Designing a minibinder against an agglutinin C-terminal domain-containing protein

The target is an agglutinin C-terminal domain-containing protein from a viral metagenome.

Target sequence: MGVIVELAHAKKRIKELEAQIAEPQPLEFYETQQPVSTQQITFNELYHLLRSFFPNAGINLGENYRFLCHYDDIAVFLAQDQTNKMDYVSDSREISSYDCNVFANRLLGQFSVPGWADLTFGKVWLSVPAHALNIAITEDKNLWYVEPQTDELKEFTTYEPANIRFVEM

Starting binder sequence: SRIERTIEELRRFVARLNRMVRRGELSPEEIVEFAEVALLLTKVRIMLARAQGDREGAKRLFREYIRAFREKRRAQRAVAAQ

Predicted starting complex, target first:
């Protein structure tokens, strides 16, 4: 059997497993482990980095410095995230960024605990498609999107940078 | 359980294909498809760990998920460079 055929079969089996797994029990949010990040970025450095990603965004930064995310920190935090267990309530005005805003605000708020609040984790508003979601900047200064409804990571190229209207970090 | 046995079979399949990648036996396009399958399997393992309340397992598996995501990106860039 060829490798491509074997991979297609494996993919199908994995999708069947997804359908069989019951919804997980909510986990307690509190995380006692501290992040492992050690690499700082100053307000000015972070502002210029974000501007380089998002030419049209309003950028709101709340701290004089932050710590760039380590990949392990993202993994640890998202493993415990309960935001994706919240019921999505669709706004009757289509799927507006306001409902997505609530999800993105909740995930950002869950990061707002001692030790973790200093990381370069934030929220963005995207105009096309109309959506609010999260971002993380890693120690290699790459930017990743985080979908708060699923905890999915997405590459920077997933969305048109010019369509990011607002960044909060 | 049946779910756990299926996951173990898929893990052995992924391990076999990973050895083939190291030996240079897969095309760039096949490596992209393999990376996708490896990523999807890790996602399902996270779902199961969460369903079982296995907090430490979920952390470990999210680290694997991030590594698999980076491997897929690397494979995709290699195809694009052809």
């Amino acid at each position: 059997m060829g490798v491509i055929v074997e991979l297609a079969h494996a993919k199908k089996r994995i999708k069947e497993l997804e359908a069989q797994i019951a919804e997980p029990q909510p986990l307690e949010f509190y995380e006692t482990q501290q992040p492992v990040s050690t690499q700082q970025i100053t307000f000015n450095e972070l502002y210029h980095l974000l501007r380089s990603f998002f030419p049209n965004a309003g950028i709101n930064l709340g701290e004089n410095y932050r710590f760039l995310c380590h990949y392990d920190d993202i993994a640890v935090f998202l493993a415990q995230d309960q935001t994706n267990k919240m019921d999505y309530v669709s706004d009757s005005r289509e799927i507006s960024s306001y409902d997505c805003n609530v999800f993105a605000n909740r995930l950002l708020g869950q990061f707002s605990v001692p030790g973790w609040a200093d990381l370069t984790f934030g929220k963005v508003w995207l105009s096309v498609p109309a959506h609010a979601l999260n971002i993380a900047i890693t120690e290699d200064k790459n930017l990743w999107y985080v979908e708060p409804q699923t905890d999915e990571l997405k590459e920077f190229t997933t969305y048109e940078p010019a369509n990011i209207r607002f960044v909060e970090m | 359980s049946r779910i756990e046995r299926t996951i173990e079979e898929l893990r052995r399949f992924v391990a076999r294909l990973n050895r083939m990648v190291r030996r240079g036996e897969l095309s760039p396009e096949e490596i992209v498809e393999f990376a996708e399958v490896a990523l999807l399997l890790t996602k399902v393992r996270i779902m199961l760990a969460r369903a079982q309340g296995d907090r430490e397992g979920a952390k470990r598996l999210f680290r694997e998920y991030i590594r698999a995501f980076r491997e897929k990106r690397r494979a995709q860039r290699a195809v694009a460079a052809q």

All structures and binding outcomes here are computational predictions, and none has been measured.

The first candidate carries R70W, in the binder's third helix, and is expected to leave affinity about the same. The arginine rests against the target's Y71, whereas the tryptophan lies against its W144. One aromatic partner seems simply to replace another, and the starting design remains the template.

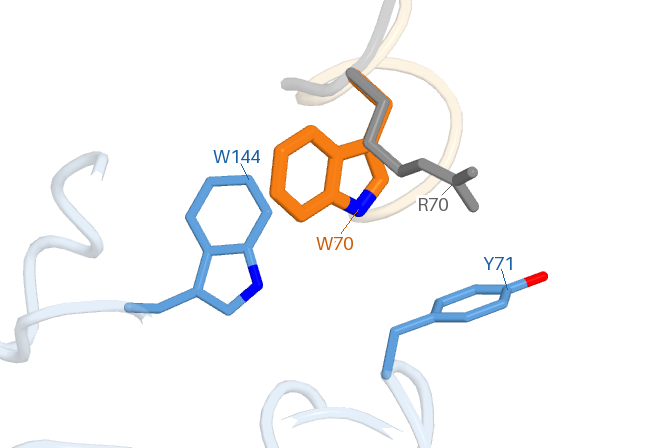
R70W beside the target's Y71 and W144, with the old side chain gray, the new one orange and target residues blue. In every panel, a dashed line is a polar contact in that particular model; the text goes by what most predictions agree on, which may be fewer bonds.

F34L, in the second helix, makes little difference to predicted affinity. Both side chains touch the target's L7, suggesting that this hydrophobic contact does not need a ring. The template keeps F34.

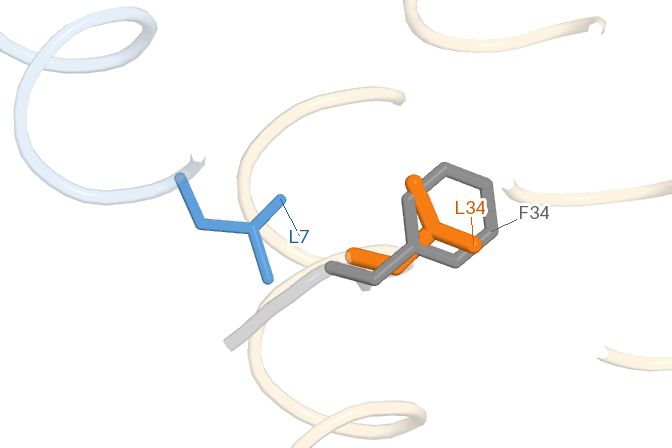
F34L and the target's L7.

Pairing E9Y in the first helix with A51Q in the second is expected to have little effect. The tyrosine gives up a salt bridge to the target's R13, while the glutamine reaches the target's I21 better than alanine does. The third helix also loses contacts, so gains and losses may cancel. Neither edit is kept.

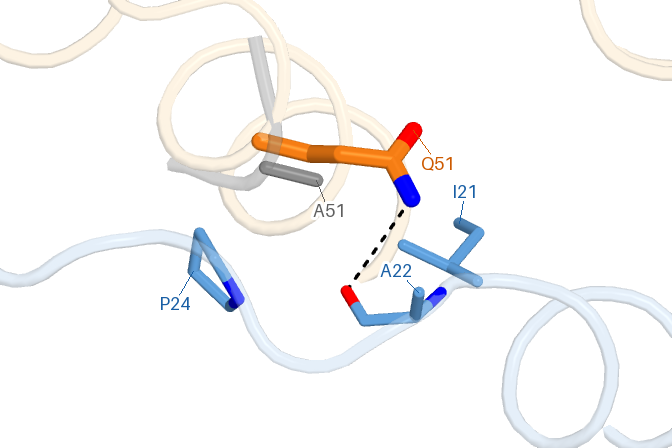
A51Q with the target's I21, A22 and P24.

When E9Y is combined with the loop edit L26M, predicted affinity again holds level. The binder repositions, Y9 finds no lasting partner, and M26 only grazes the target's V3, which leucine contacts well. The template stands, although the salt bridge from its E9 appears dispensable.

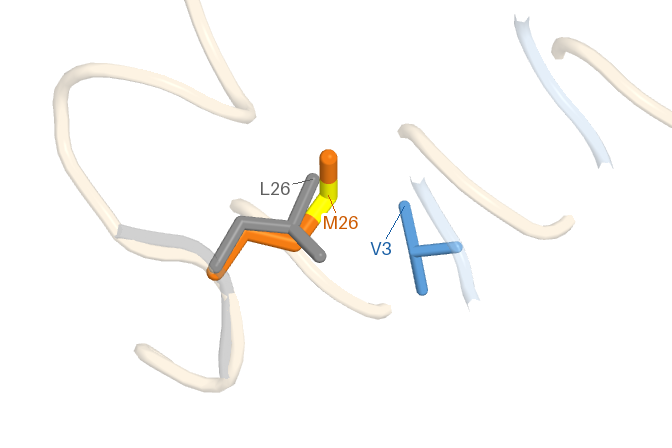
L26M near the target's V3, with the old binder laid onto the new pose.

The next candidate, L17Y with K72Y, is expected to enhance affinity. In the binder's first helix, L17 contacts only the target's L7. Tyrosine also reaches V3 and E6 and hydrogen-bonds to the latter, a good match between a ring with a hydroxyl and a partly hydrophobic, partly acidic patch. Position 72, in the third helix, has no steady contact before or after. The binder also resettles, forming salt bridges from its E36 and R50 to the target's K11 and E23, so neither edit can take sole credit. Both enter the template.

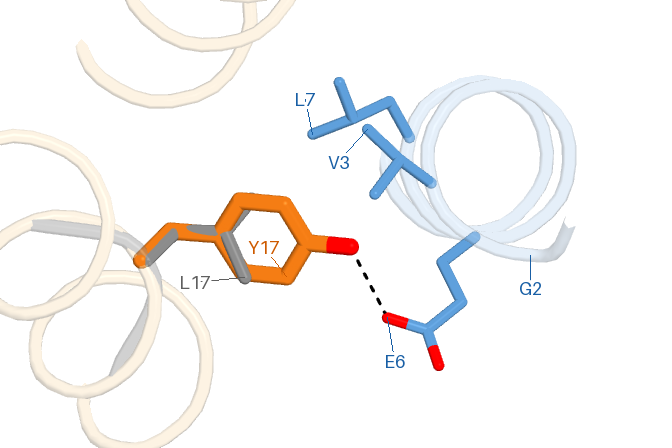
L17Y among the target's G2, V3, E6 and L7, with the old binder laid onto the new pose.

I7Y and M20L, both in the first helix, leave expected affinity essentially unchanged. Tyrosine, like isoleucine, only brushes the target's L17, and leucine loses methionine's faint contact with the target's V3. Both positions seem peripheral here, and the edits are dropped.

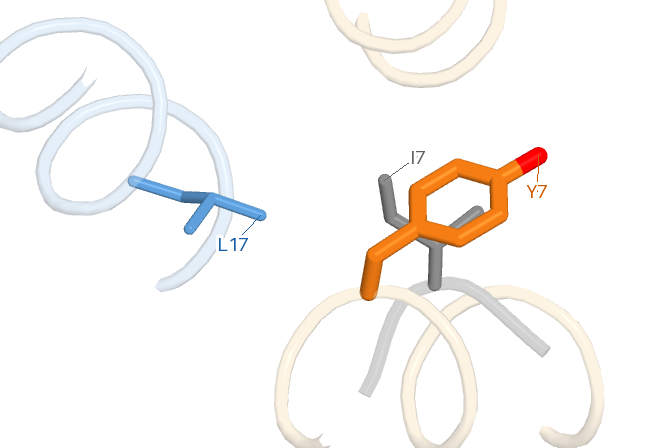
I7Y and the target's L17.

No appreciable change in affinity is predicted for E33M with I66V. In the second helix, methionine keeps contact with the target's I4 and trades a salt bridge to K11 for hydrophobic contact with L7. As the binder moves, position 66 in the third helix leaves the target's Q34 and P114 for Q33 and V76. These look like even exchanges, and the template stays.

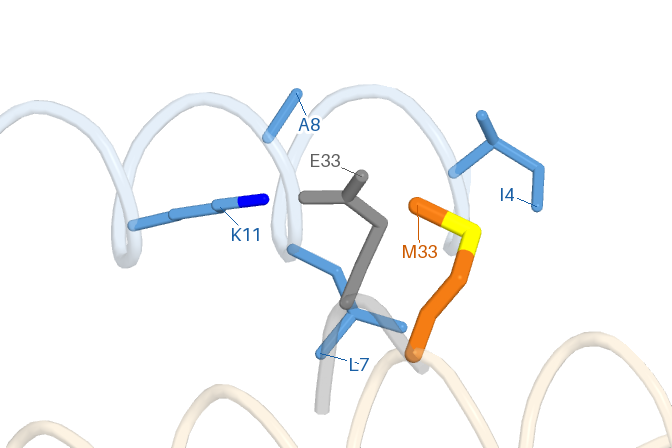
E33M with the target's I4, L7, A8 and K11.

Together, L40Q and F62M are expected to enhance affinity. Glutamine preserves the second helix's contact with the target's I14. In the third helix, F62 lies against the target's Y30, E31 and P114, but in the new arrangement M62 meets F29, V76, A79 and Q80. A flexible hydrophobic side chain may suit this largely nonpolar surface, although the edits are not tested separately. The binder's K43 also exchanges a salt bridge to the target's E18 for a hydrogen bond to the backbone of its L78. This candidate becomes the template.

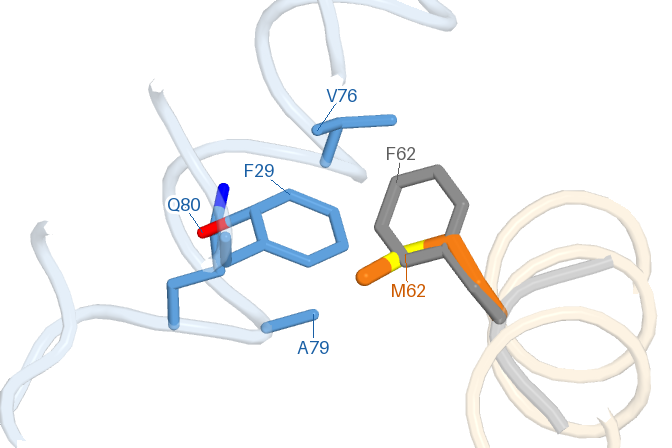
F62M with the target's F29, V76, A79 and Q80, the old binder laid onto the new pose.

R55T, in the third helix, is predicted to be neutral and is not adopted. The short threonine loses arginine's salt bridge to the target's E28 and gains nothing, which suggests that this charge pair contributes little.

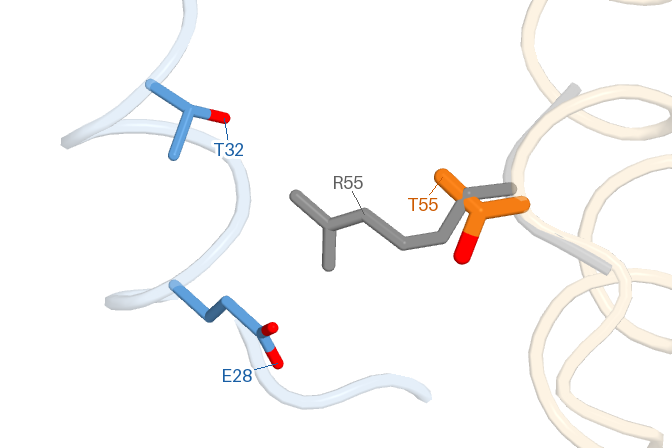
R55T near the target's E28 and T32.

F69Y with Q76E, both in the third helix, is expected to reduce affinity. In the template, F69 nestles against the target's I74, A75, L78 and L153, and Q76 hydrogen-bonds to the backbone of that L153. After the edits, the binder shifts and neither position holds a contact. A hydroxyl may be unwelcome in the hydrophobic patch, and glutamate cannot donate a hydrogen bond to a backbone carbonyl. Either could be responsible, and both are discarded.

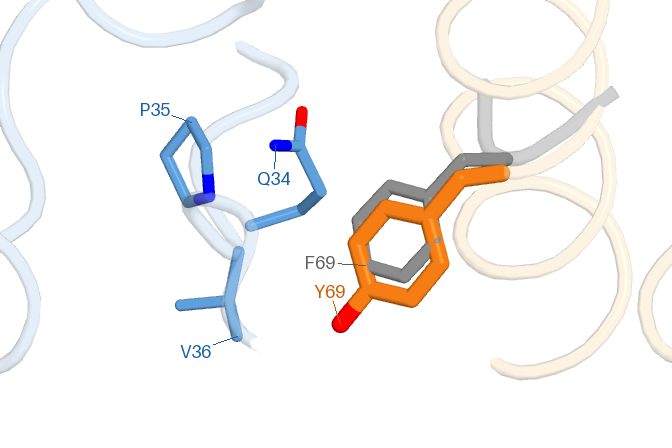
F69Y with the target's Q34, P35 and V36, the old binder laid onto the new pose.

Expected affinity falls with L10Q and R73N. In the first helix, leucine sits against the target's A10 and R13, which the polar glutamine merely skims. In the third, asparagine retains arginine's contacts with the target's Y71 and W144 and adds a hydrogen bond to Y71. Looser packing at position 10 is a plausible cause, though it is not isolated. The template is retained.

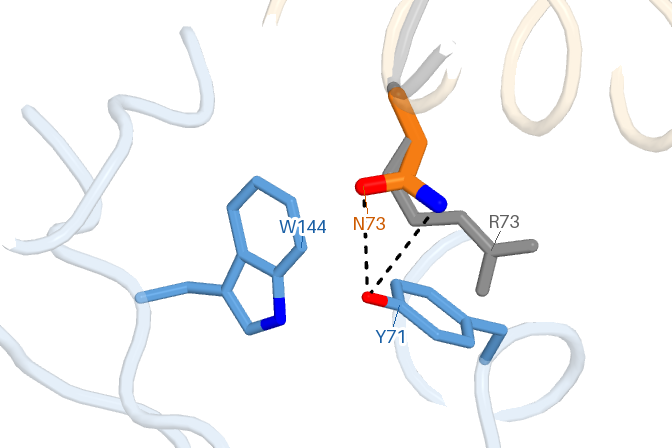
R73N beside the target's Y71 and W144.

The candidate bearing R50A and R73E is expected to reduce affinity. From the second helix, R50 forms a salt bridge with the target's E23, touches F29 and hydrogen-bonds to Q80, whereas alanine touches only L27. Glutamate at position 73 keeps the target's Y71 but loses W144. Removing positive charge near an acidic target surface may add to the cost of these lost contacts. Both arginines stay.

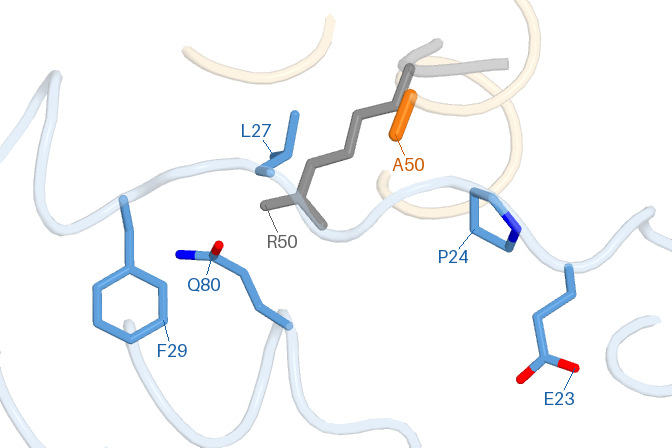
R50A with the target's E23, P24, L27, F29 and Q80.

M47F, in the second helix, is expected to enhance affinity. Methionine contacts the target's E18, I21, E23 and K85. Phenylalanine keeps K85 and turns to P24, Q80 and Q82, probably offering a broad, rigid face for the proline and the long polar side chains to lie against. The binder's I7 also closes on the target's L17. As the only edit, M47F earns the credit and joins the template.

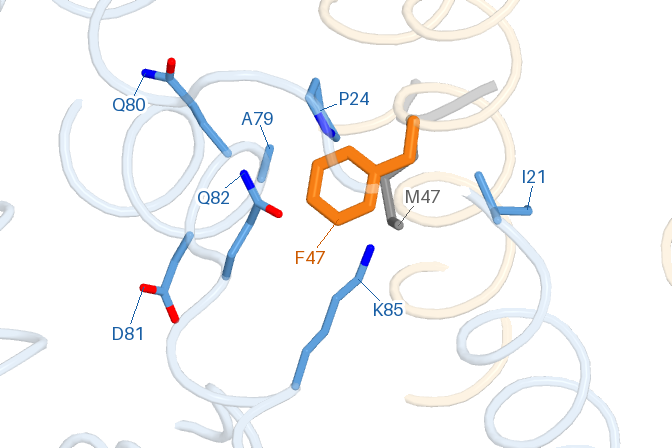
M47F among the target's I21, P24, A79, Q80, D81, Q82 and K85.

With Y17I and E30F, predicted affinity scarcely moves. Isoleucine keeps the target's V3 but loses L7 and the hydrogen bond to E6. In the second helix, phenylalanine adds the target's L7 to glutamate's contacts with V3 and I4, perhaps compensating. Neither edit is carried forward.

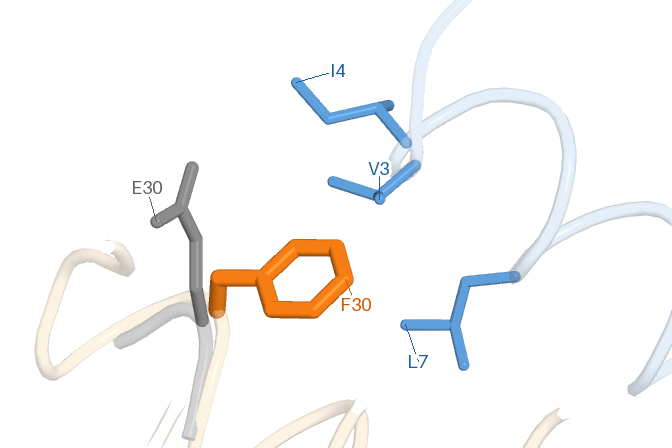
E30F with the target's V3, I4 and L7.

Combining I66V and Q76K in the third helix is expected to enhance affinity. Valine keeps the target's D72 and releases V76. Lysine loses glutamine's contact with the target's W144 but preserves the hydrogen bond to the L153 backbone, and the binder's L48 gains contact with the target's I21. These contacts do not clearly explain the gain, though a positive charge may suit the target's nearby E152 and E155. Both edits are kept.

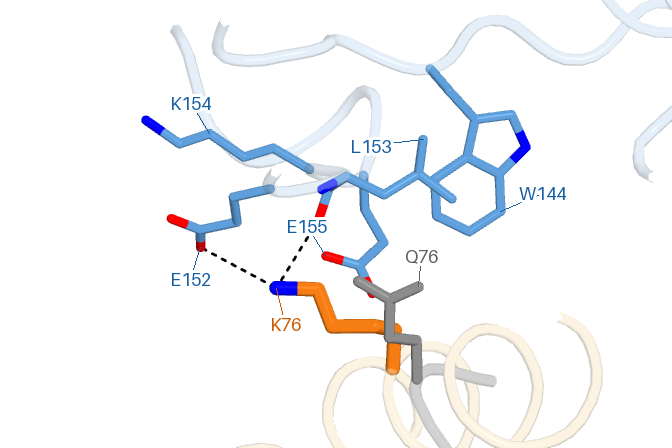
Q76K with the target's W144, E152, L153, K154 and E155.

This template is the best design overall, carrying L17Y, L40Q, M47F, F62M, I66V, K72Y and Q76K. Its modelled interface is confident, and its predicted affinity is far higher than that of the starting design.

Final binder sequence: SRIERTIEELRRFVARYNRMVRRGELSPEEIVEFAEVALQLTKVRIFLARAQGDREGAKRLMREYVRAFREYRRAKRAVAAQ

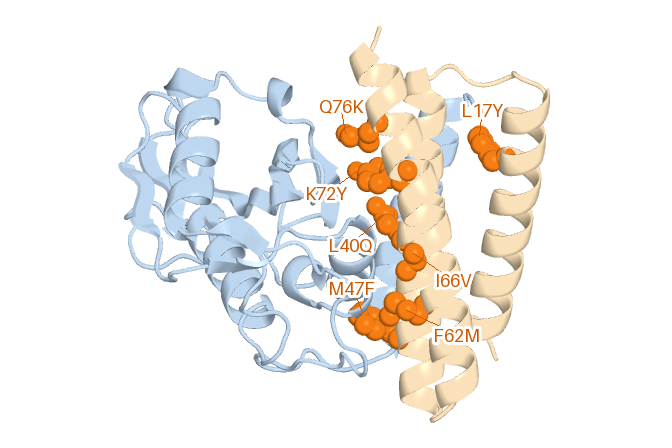
The final complex, with the target pale blue, the binder pale orange and side chains that differ from the start as orange spheres.

The predictions favor a binder that grips the target's N-terminal helix with mostly hydrophobic side chains at binder positions 10, 13, 17, 34, 37 and 44. Tyrosine suits position 17 but appears replaceable when position 30 is aromatic, and leucine serves as well as phenylalanine at 34. The binder's F47, the clearest single gain, lies against the target's Q80 and Q82, while its M62 and F69 cover the nonpolar surface running from the target's I74 to A79, along with L153.

Around these contacts, the predictions favor long, positively charged hydrogen-bond donors: the binder's K43 by the target's D151, R50 by Q80, and K76 by the L153 backbone. Salt bridges from binder positions 9 and 55 seem optional. The changes to avoid, each seen only within a pair of edits, are added polarity at 10 or 69, truncation at 50, asparagine or glutamate at 73, and glutamate at 76.